A binder for this ArsR family transcriptional regulator from Rhodocyclales faces a mixed chemical problem. The site is largely helical, with aliphatic and aromatic side chains lying among acidic and basic ones. A partner has to cover the nonpolar surface while leaving nearby charges either solvated or paired. Here that partner is a nanobody, and each design is compared with the best one so far, called the template. All structures and outcomes are computed, so however reasonable they seem, none has been measured.

The target sequence is: MSTTAEREATRIRRRAILSVLLFADVQTMPVRRLRDELEALYGQVVTVDRVRADVLWLADVGLVRAGADVAALTEDGRDVVLERKPMPGEA

The first template is: EVQLVESGGGLVQPGGSLTLSCAASGSGSRFIIMAWYRQAPGKKRELVAGIDLLGELRYMDSVKGRFTISRDNAKNSVYLQMNSLRAEDTAVYYCAAFVSDSSGDLGLYWGQGTLVTVSS

Structure prediction before any mutation:
Amino acid sequence: MSTTAEREATRIRRRAILSVLLFADVQTMPVRRLRDELEALYGQVVTVDRVRADVLWLADVGLVRAGADVAALTEDGRDVVLERKPMPGEA
Amino acid sequence: EVQLVESGGGLVQPGGSLTLSCAASGSGSRFIIMAWYRQAPGKKRELVAGIDLLGELRYMDSVKGRFTISRDNAKNSVYLQMNSLRAEDTAVYYCAAFVSDSSGDLGLYWGQGTLVTVSS
């Protein structure tokens, strides 16, 4: 069971991942690079495993395509990060 | 309160130039990525150019070599120098920013847009 602070941190991190992918070349990035970008741009210090779990969650809801340690933004992912569609599970 | 205010749009002939400006305000906010998007009638907004806090640049292919994005960190302002303008560059141009507020929450903010018309 997650605390409110943990749920909020996860929500923020997942949106940050989408923003980094949106800005990335061909909107694709290795998971380790995503972890590094979260720290460099957003000051979020998290493990690669945490980011991998977030990428898998985002893939399950259709916002990214997950490969072997690579994430690519989908058309739905672009629409969510640009606020054309809501993030799944958030009102 | 985060606000983005664009300026510099107008009517210009093909081959001409314009400079768009976006002034960002917001006490305690970090402007992580600032970008210009454009929207022609009946189309989705598309990225034109972006610059992140570390100075990394992105351009859409059709504007490379013609447009230059730059950022003034002291003023939290972003600029788009548009040269060799073409009719297909006609659109409303929007300043956008991914902003981290003082509590760490992430927001996407848009300006009101500035119209660029490229026509003889």

Residues are numbered sequentially along each chain, without an antibody numbering scheme, and all edits are to the binder.

The edit R30Y, in CDR1, is predicted to destabilize the complex greatly. Binder Arg30 donates a hydrogen bond to the backbone of target Leu41, which a rigid phenol may be unable to reproduce. The tyrosine design has no reliable pose in which to check this.

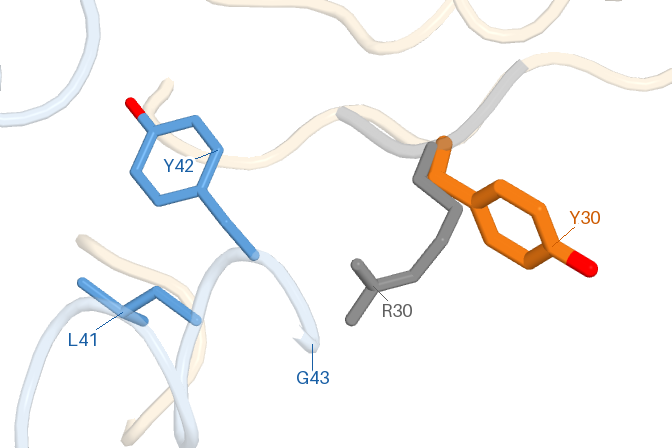
R30Y is laid onto the template's pose near target Leu41, Tyr42 and Gly43, with the old side chain gray, the new one orange and target residues blue. Throughout, dashed lines are the polar contacts of just the one model drawn; the description keeps to bonds found in a majority of the models.

Combining R30I, R58Y and F98L gives a large predicted loss. In the template, binder Arg30 and Arg58 hydrogen-bond to the target backbone at Leu41 and Phe23, respectively, while Phe98 of CDR3 rests against target Ser19, Leu22 and Val81. Both guanidinium groups and the Phe98 ring go at once, and without a dependable structure their shares cannot be separated.

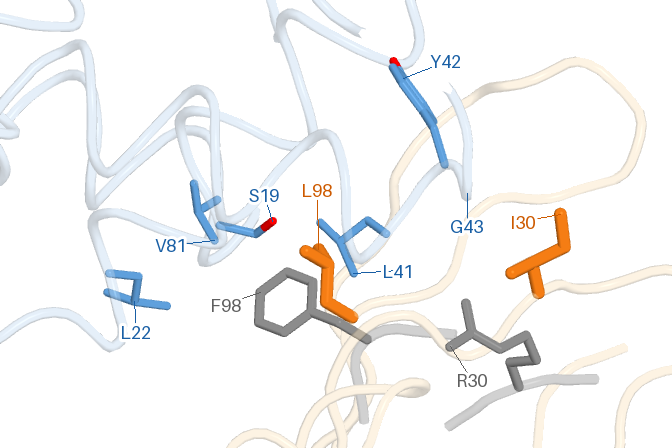
F98L and R30I are shown with target Ser19, Leu22, Leu41, Tyr42 and Val81.

With G50L, L57F and F98T, the nanobody is far less likely to bind, by the model. In CDR2, Gly50 only grazes target Phe23, and Leu57 has no lasting contact. Leucine might crowd the space at position 50, and threonine would cover less surface than Phe98, but the new arrangement is too uncertain to confirm either idea.

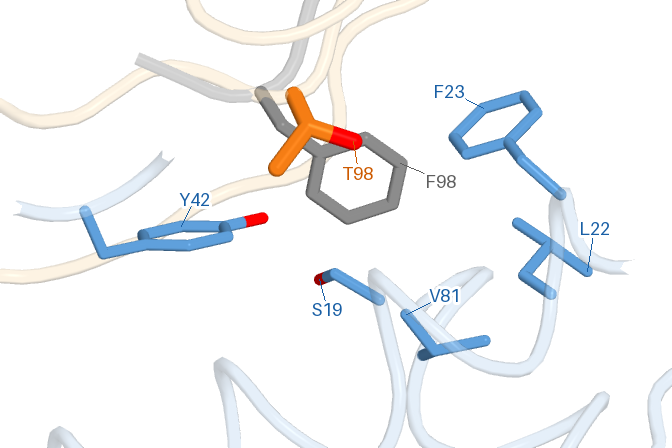
F98T is shown among target Ser19, Leu22, Phe23, Tyr42 and Val81.

The edits L54R, L57T and G104N are predicted to stabilize the complex. Leu54 of CDR2 lies against target Ala40 and Leu41. Arginine keeps the Leu41 contact and adds a salt bridge to target Glu37, its long stem and charged tip suiting a nonpolar patch beside an acid. Binder position 57 still has no steady contact and position 104 still just brushes target Ile12, so the salt bridge is the likeliest explanation, though it is not isolated here. All three edits enter the template.

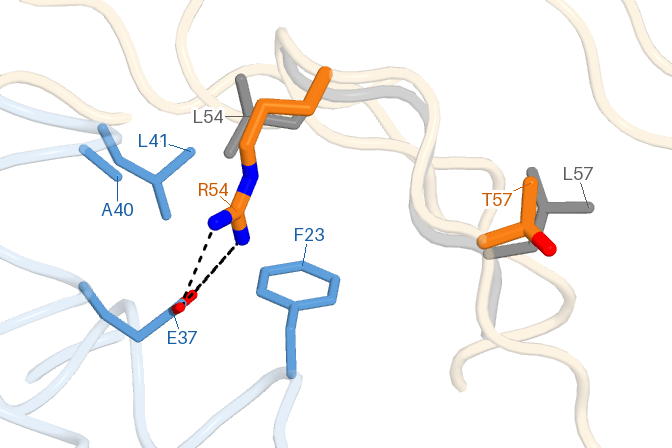
L54R and L57T are shown with target Phe23, Glu37, Ala40 and Leu41.

L106I, in CDR3, brings a predicted gain. Leucine contacts target Arg15, Ala16 and Tyr42. Isoleucine retains these, reaches target Ile12, and forms a hydrogen bond to Arg15 through its backbone. Since the two side chains are isomers, the benefit presumably comes from shape. This design becomes the template.

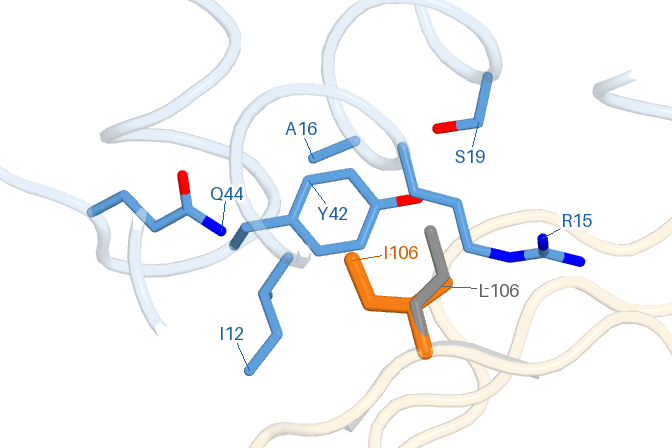
L106I is shown with target Ile12, Arg15, Ala16 and Tyr42.

Together, A35V and L108D are predicted to destabilize the complex severely. Binder Ala35 touches target Phe23, and binder Leu108 lies on target Leu82 and Glu83. Valine may be too bulky, and aspartate would bring a negative charge near Glu83, although no trustworthy pose supports either reading.

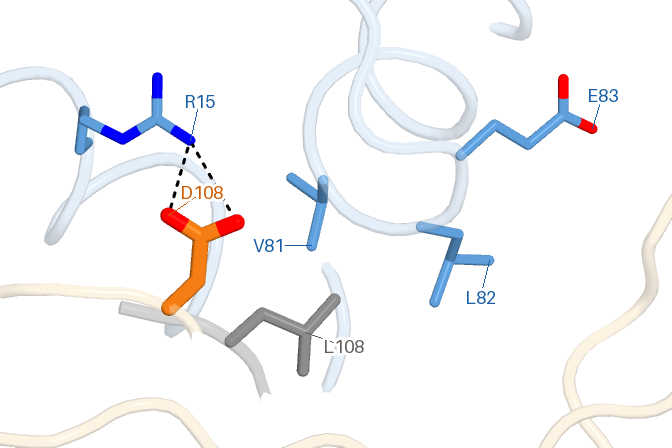
L108D is shown with target Arg15, Val81, Leu82 and Glu83.

A design carrying D52F, F98H and I106W shows a large predicted loss. Replacing binder Asp52 removes a like charge near target Glu37, but histidine makes position 98 more polar, and tryptophan demands much more room than Ile106 occupies by target Ile12 and Ala16. The binder cannot be placed with confidence, so the cause remains open.

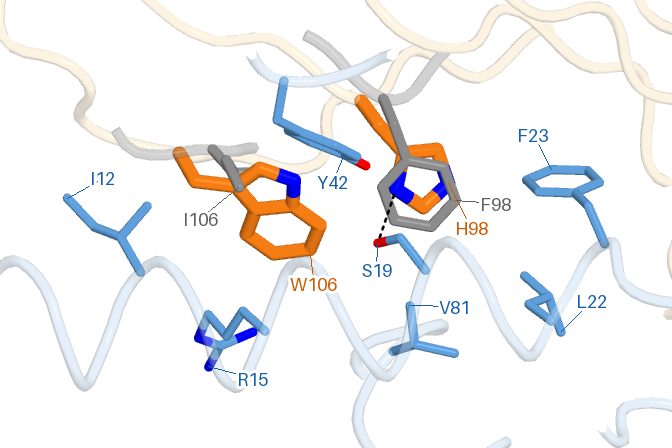
I106W and F98H are shown with target Ile12, Arg15, Ser19, Leu22, Tyr42 and Val81.

R54I alone makes binding far less likely, by the model. Isoleucine keeps neither the salt bridge to target Glu37 nor the contact with target Leu41, and neighbouring binder Leu53 also comes away from Leu41. The reach and charge of Arg54 thus appear to hold this part of CDR2 against the target.

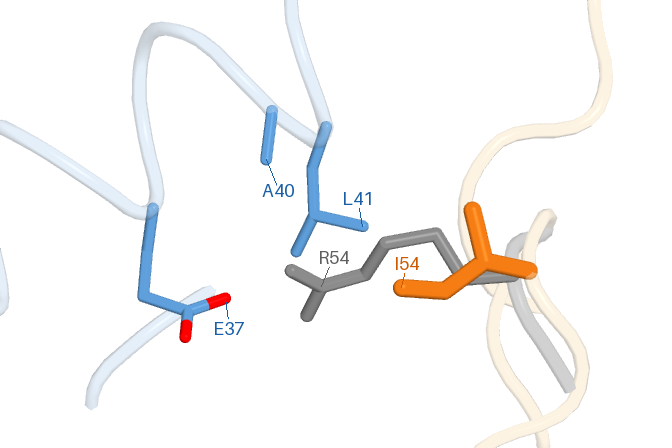
R54I is shown beside target Glu37, Ala40 and Leu41.

The reversion N104G leaves predicted stability essentially unchanged. Either residue only skims target Ile12. Elsewhere, binder Arg30 regains its hydrogen bond to target Leu41, while binder Ile106 loses its packing against target Arg15. Asn104 probably contributed little to the earlier gain, but it stays in the template.

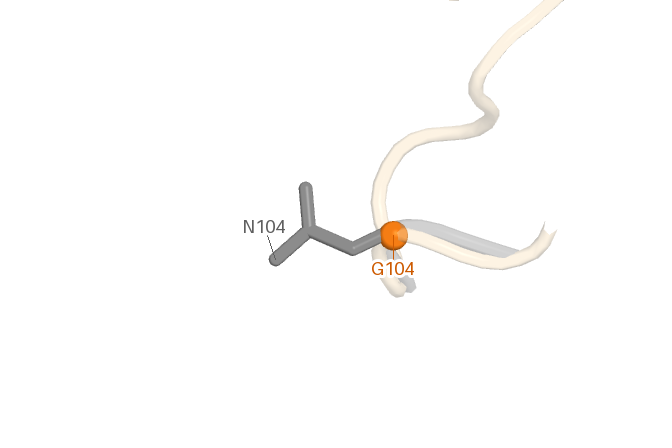
N104G is shown with no target residue near enough to draw.

The combination I32P, R54N and I106V is predicted to destabilize the complex. Binder Pro32 keeps the contacts of isoleucine with target Leu41 and Tyr42, and Val106 keeps its packing partners but lacks the backbone hydrogen bond to target Arg15. Asn54, short and neutral, gives up the bridge to target Glu37. That is a plausible cause, and new contacts from binder Arg30 and Ile33 do not compensate.

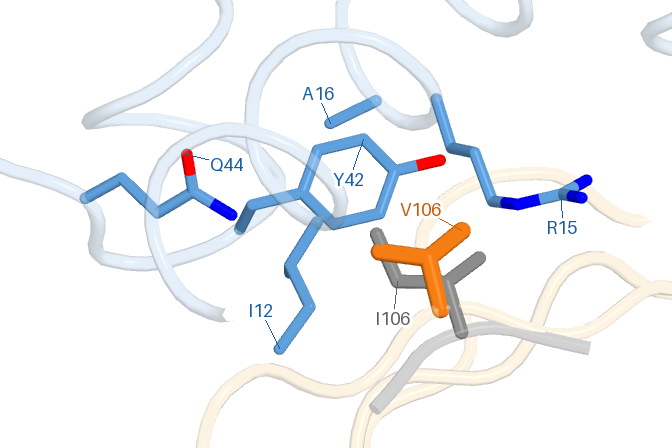
I106V is shown with target Ile12, Arg15, Ala16 and Tyr42.

With L53I and S100Q, the nanobody is more likely to bind, by the model. Ser100 of CDR3 has no steady partner, whereas the longer glutamine lies against target Tyr42 and hydrogen-bonds to its backbone. Binder position 53 loosens its contact with target Leu41, and binder Arg30 recovers its bond to that residue's backbone. The reach of glutamine seems the best explanation, though neither edit is tested alone. Both are carried forward.

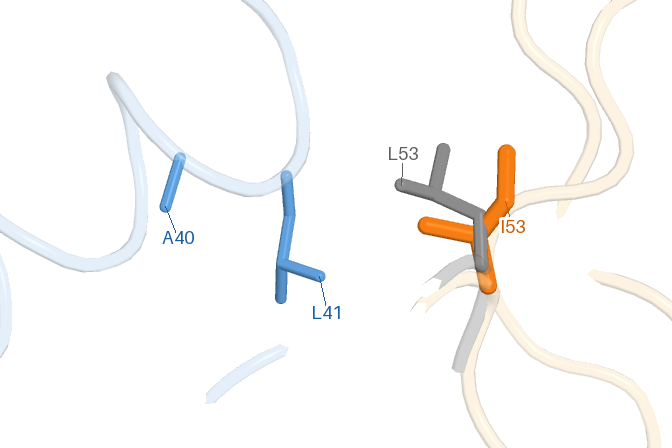
L53I is shown next to target Ala40 and Leu41.

E56F with F98E produces a predicted loss. Binder position 56 gives up a marginal contact with target Phe23. Glu98 forms a salt bridge to target Arg15 and a hydrogen bond to target Ser19, but the ring's packing against target Leu22 and Val81 is gone. The new polar bonds may not repay the lost packing and the cost of desolvating a carboxylate.

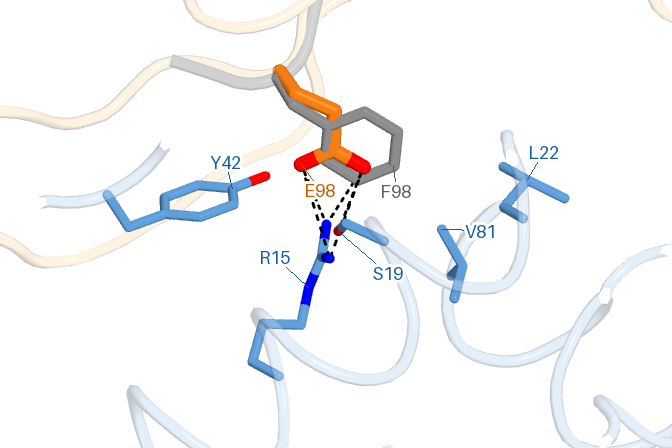
F98E is shown with target Arg15, Ser19, Leu22 and Val81.

I33T, R54M and I106K are together predicted to destabilize the complex strongly. Threonine offers target Phe23 less nonpolar surface, methionine cannot form a salt bridge with target Glu37, and lysine would put a positive charge near target Arg15. Any of these could matter, as the model settles on no convincing arrangement.

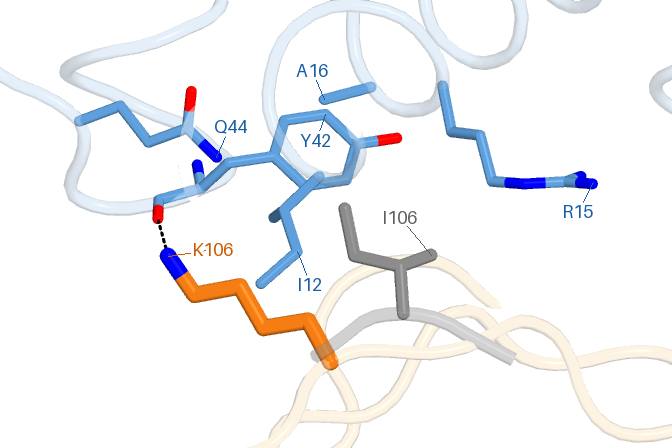
I106K is shown among target Ile12, Arg15, Ala16 and Tyr42.

Pairing I32T with F98I results in a large predicted loss. Binder Thr32 gains a hydrogen bond to target Tyr42 but leaves Leu41, while binder Ile98 touches target Ser19 without reaching Leu22 or Val81. Nonpolar coverage shrinks in both places, which apparently outweighs a new backbone hydrogen bond from binder Leu108 to target Glu83.

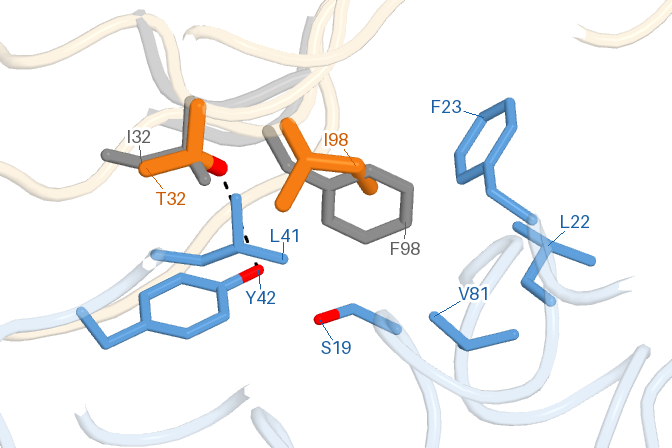
F98I and I32T are shown with target Ser19, Leu22, Leu41, Tyr42 and Val81.

N104Y is predicted to be about neutral, and the template is kept. Tyrosine approaches target Ile12 as faintly as asparagine does, and binder Ile106 loses its contact with target Arg15. Glycine, asparagine and tyrosine fare alike, as expected of a peripheral position.

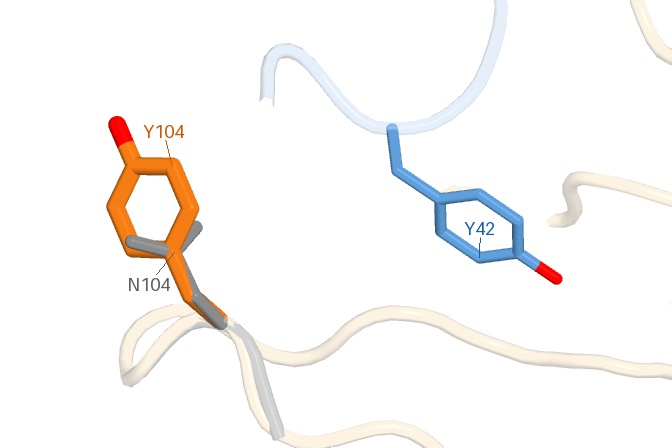
N104Y is shown with target Tyr42.

The edit I32L leaves the design much less likely to bind, by the model. Isoleucine spans target Leu41 and Tyr42, but leucine holds only Tyr42. In CDR3, Gln100 also loses its packing against Tyr42, and Ile106 its contacts with target Ile12 and Arg15. Moving one methyl group in CDR1 seems to alter how the adjoining loop is seated.

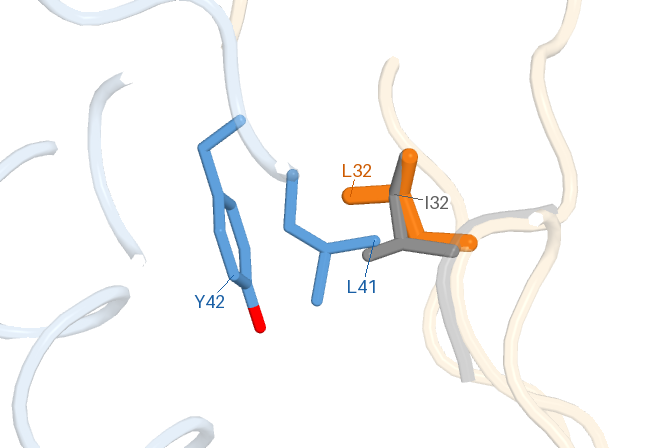
I32L is shown against target Leu41 and Tyr42.

For I32V, I33L and F98I, the predicted loss is large. Binder Val32 retains both target partners, and Leu33 adds target Ser19 to its contact with Phe23. Binder Ile98 again falls short of target Leu22 and Val81. The recurrence points to the missing ring, although F98I is never made alone.

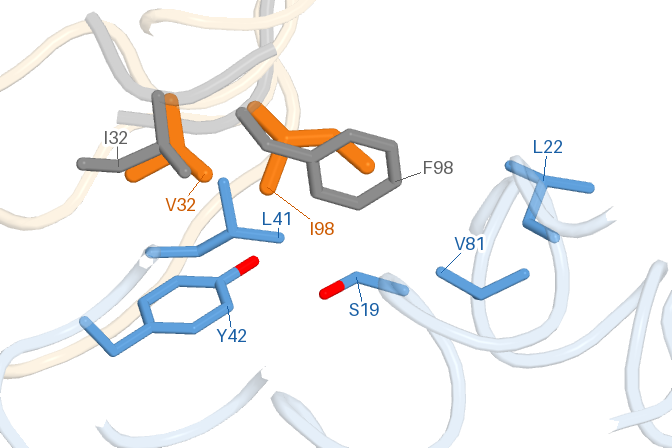
F98I and I32V are shown with target Ser19, Leu22, Leu41, Tyr42 and Val81.

L108Q is predicted to destabilize the complex greatly. Glutamine stays against target Glu83 and hydrogen-bonds to the backbone of target Val81, but loses the contact that leucine makes with target Leu82. Even a new salt bridge from binder Lys44 to target Asp79 does not rescue the design, suggesting that nonpolar cover of Leu82 matters more.

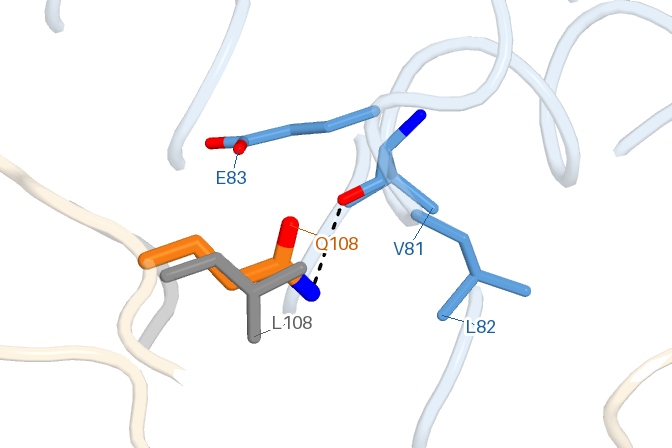
L108Q is shown with target Val81, Leu82 and Glu83.

The best design overall carries L53I, L54R, L57T, S100Q, G104N and L106I. Its interface is modelled with confidence, and it is predicted to be far more likely to bind than the starting nanobody.

Its sequence is: EVQLVESGGGLVQPGGSLTLSCAASGSGSRFIIMAWYRQAPGKKRELVAGIDIRGETRYMDSVKGRFTISRDNAKNSVYLQMNSLRAEDTAVYYCAAFVQDSSNDIGLYWGQGTLVTVSS

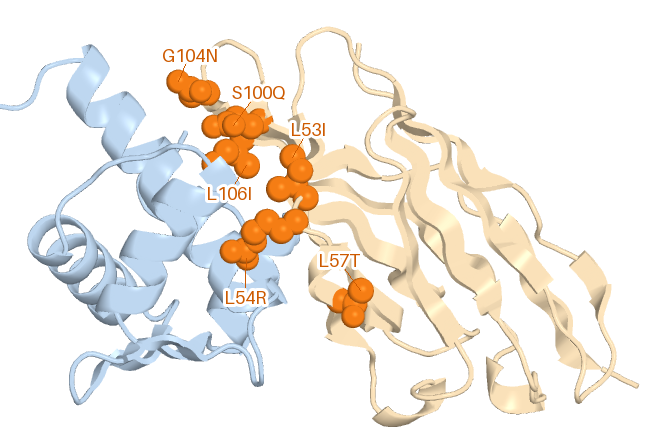
The whole final complex is shown with the target pale blue, the binder pale orange and the side chains that differ from the start as orange spheres.

The predictions favor a binder with closely fitted nonpolar side chains: Phe98 over target Ser19, Leu22 and Val81, Ile32 across target Leu41 and Tyr42, Ile106 against target Ile12, Arg15, Ala16 and Tyr42, and Leu108 on target Leu82. Around these, they favor long polar side chains that reach a specific partner, with Arg54 pairing with target Glu37, and Arg30 and Gln100 bonding to the target backbone at Leu41 and Tyr42. Binder position 104 tolerates varied side chains. The predictions argue against removing the arginine at binder position 30 or 54, replacing the ring at 98, or trading nonpolar packing for an extra hydrogen bond or salt bridge. They also caution against treating leucine and isoleucine as interchangeable, since at both 32 and 106 the model prefers isoleucine.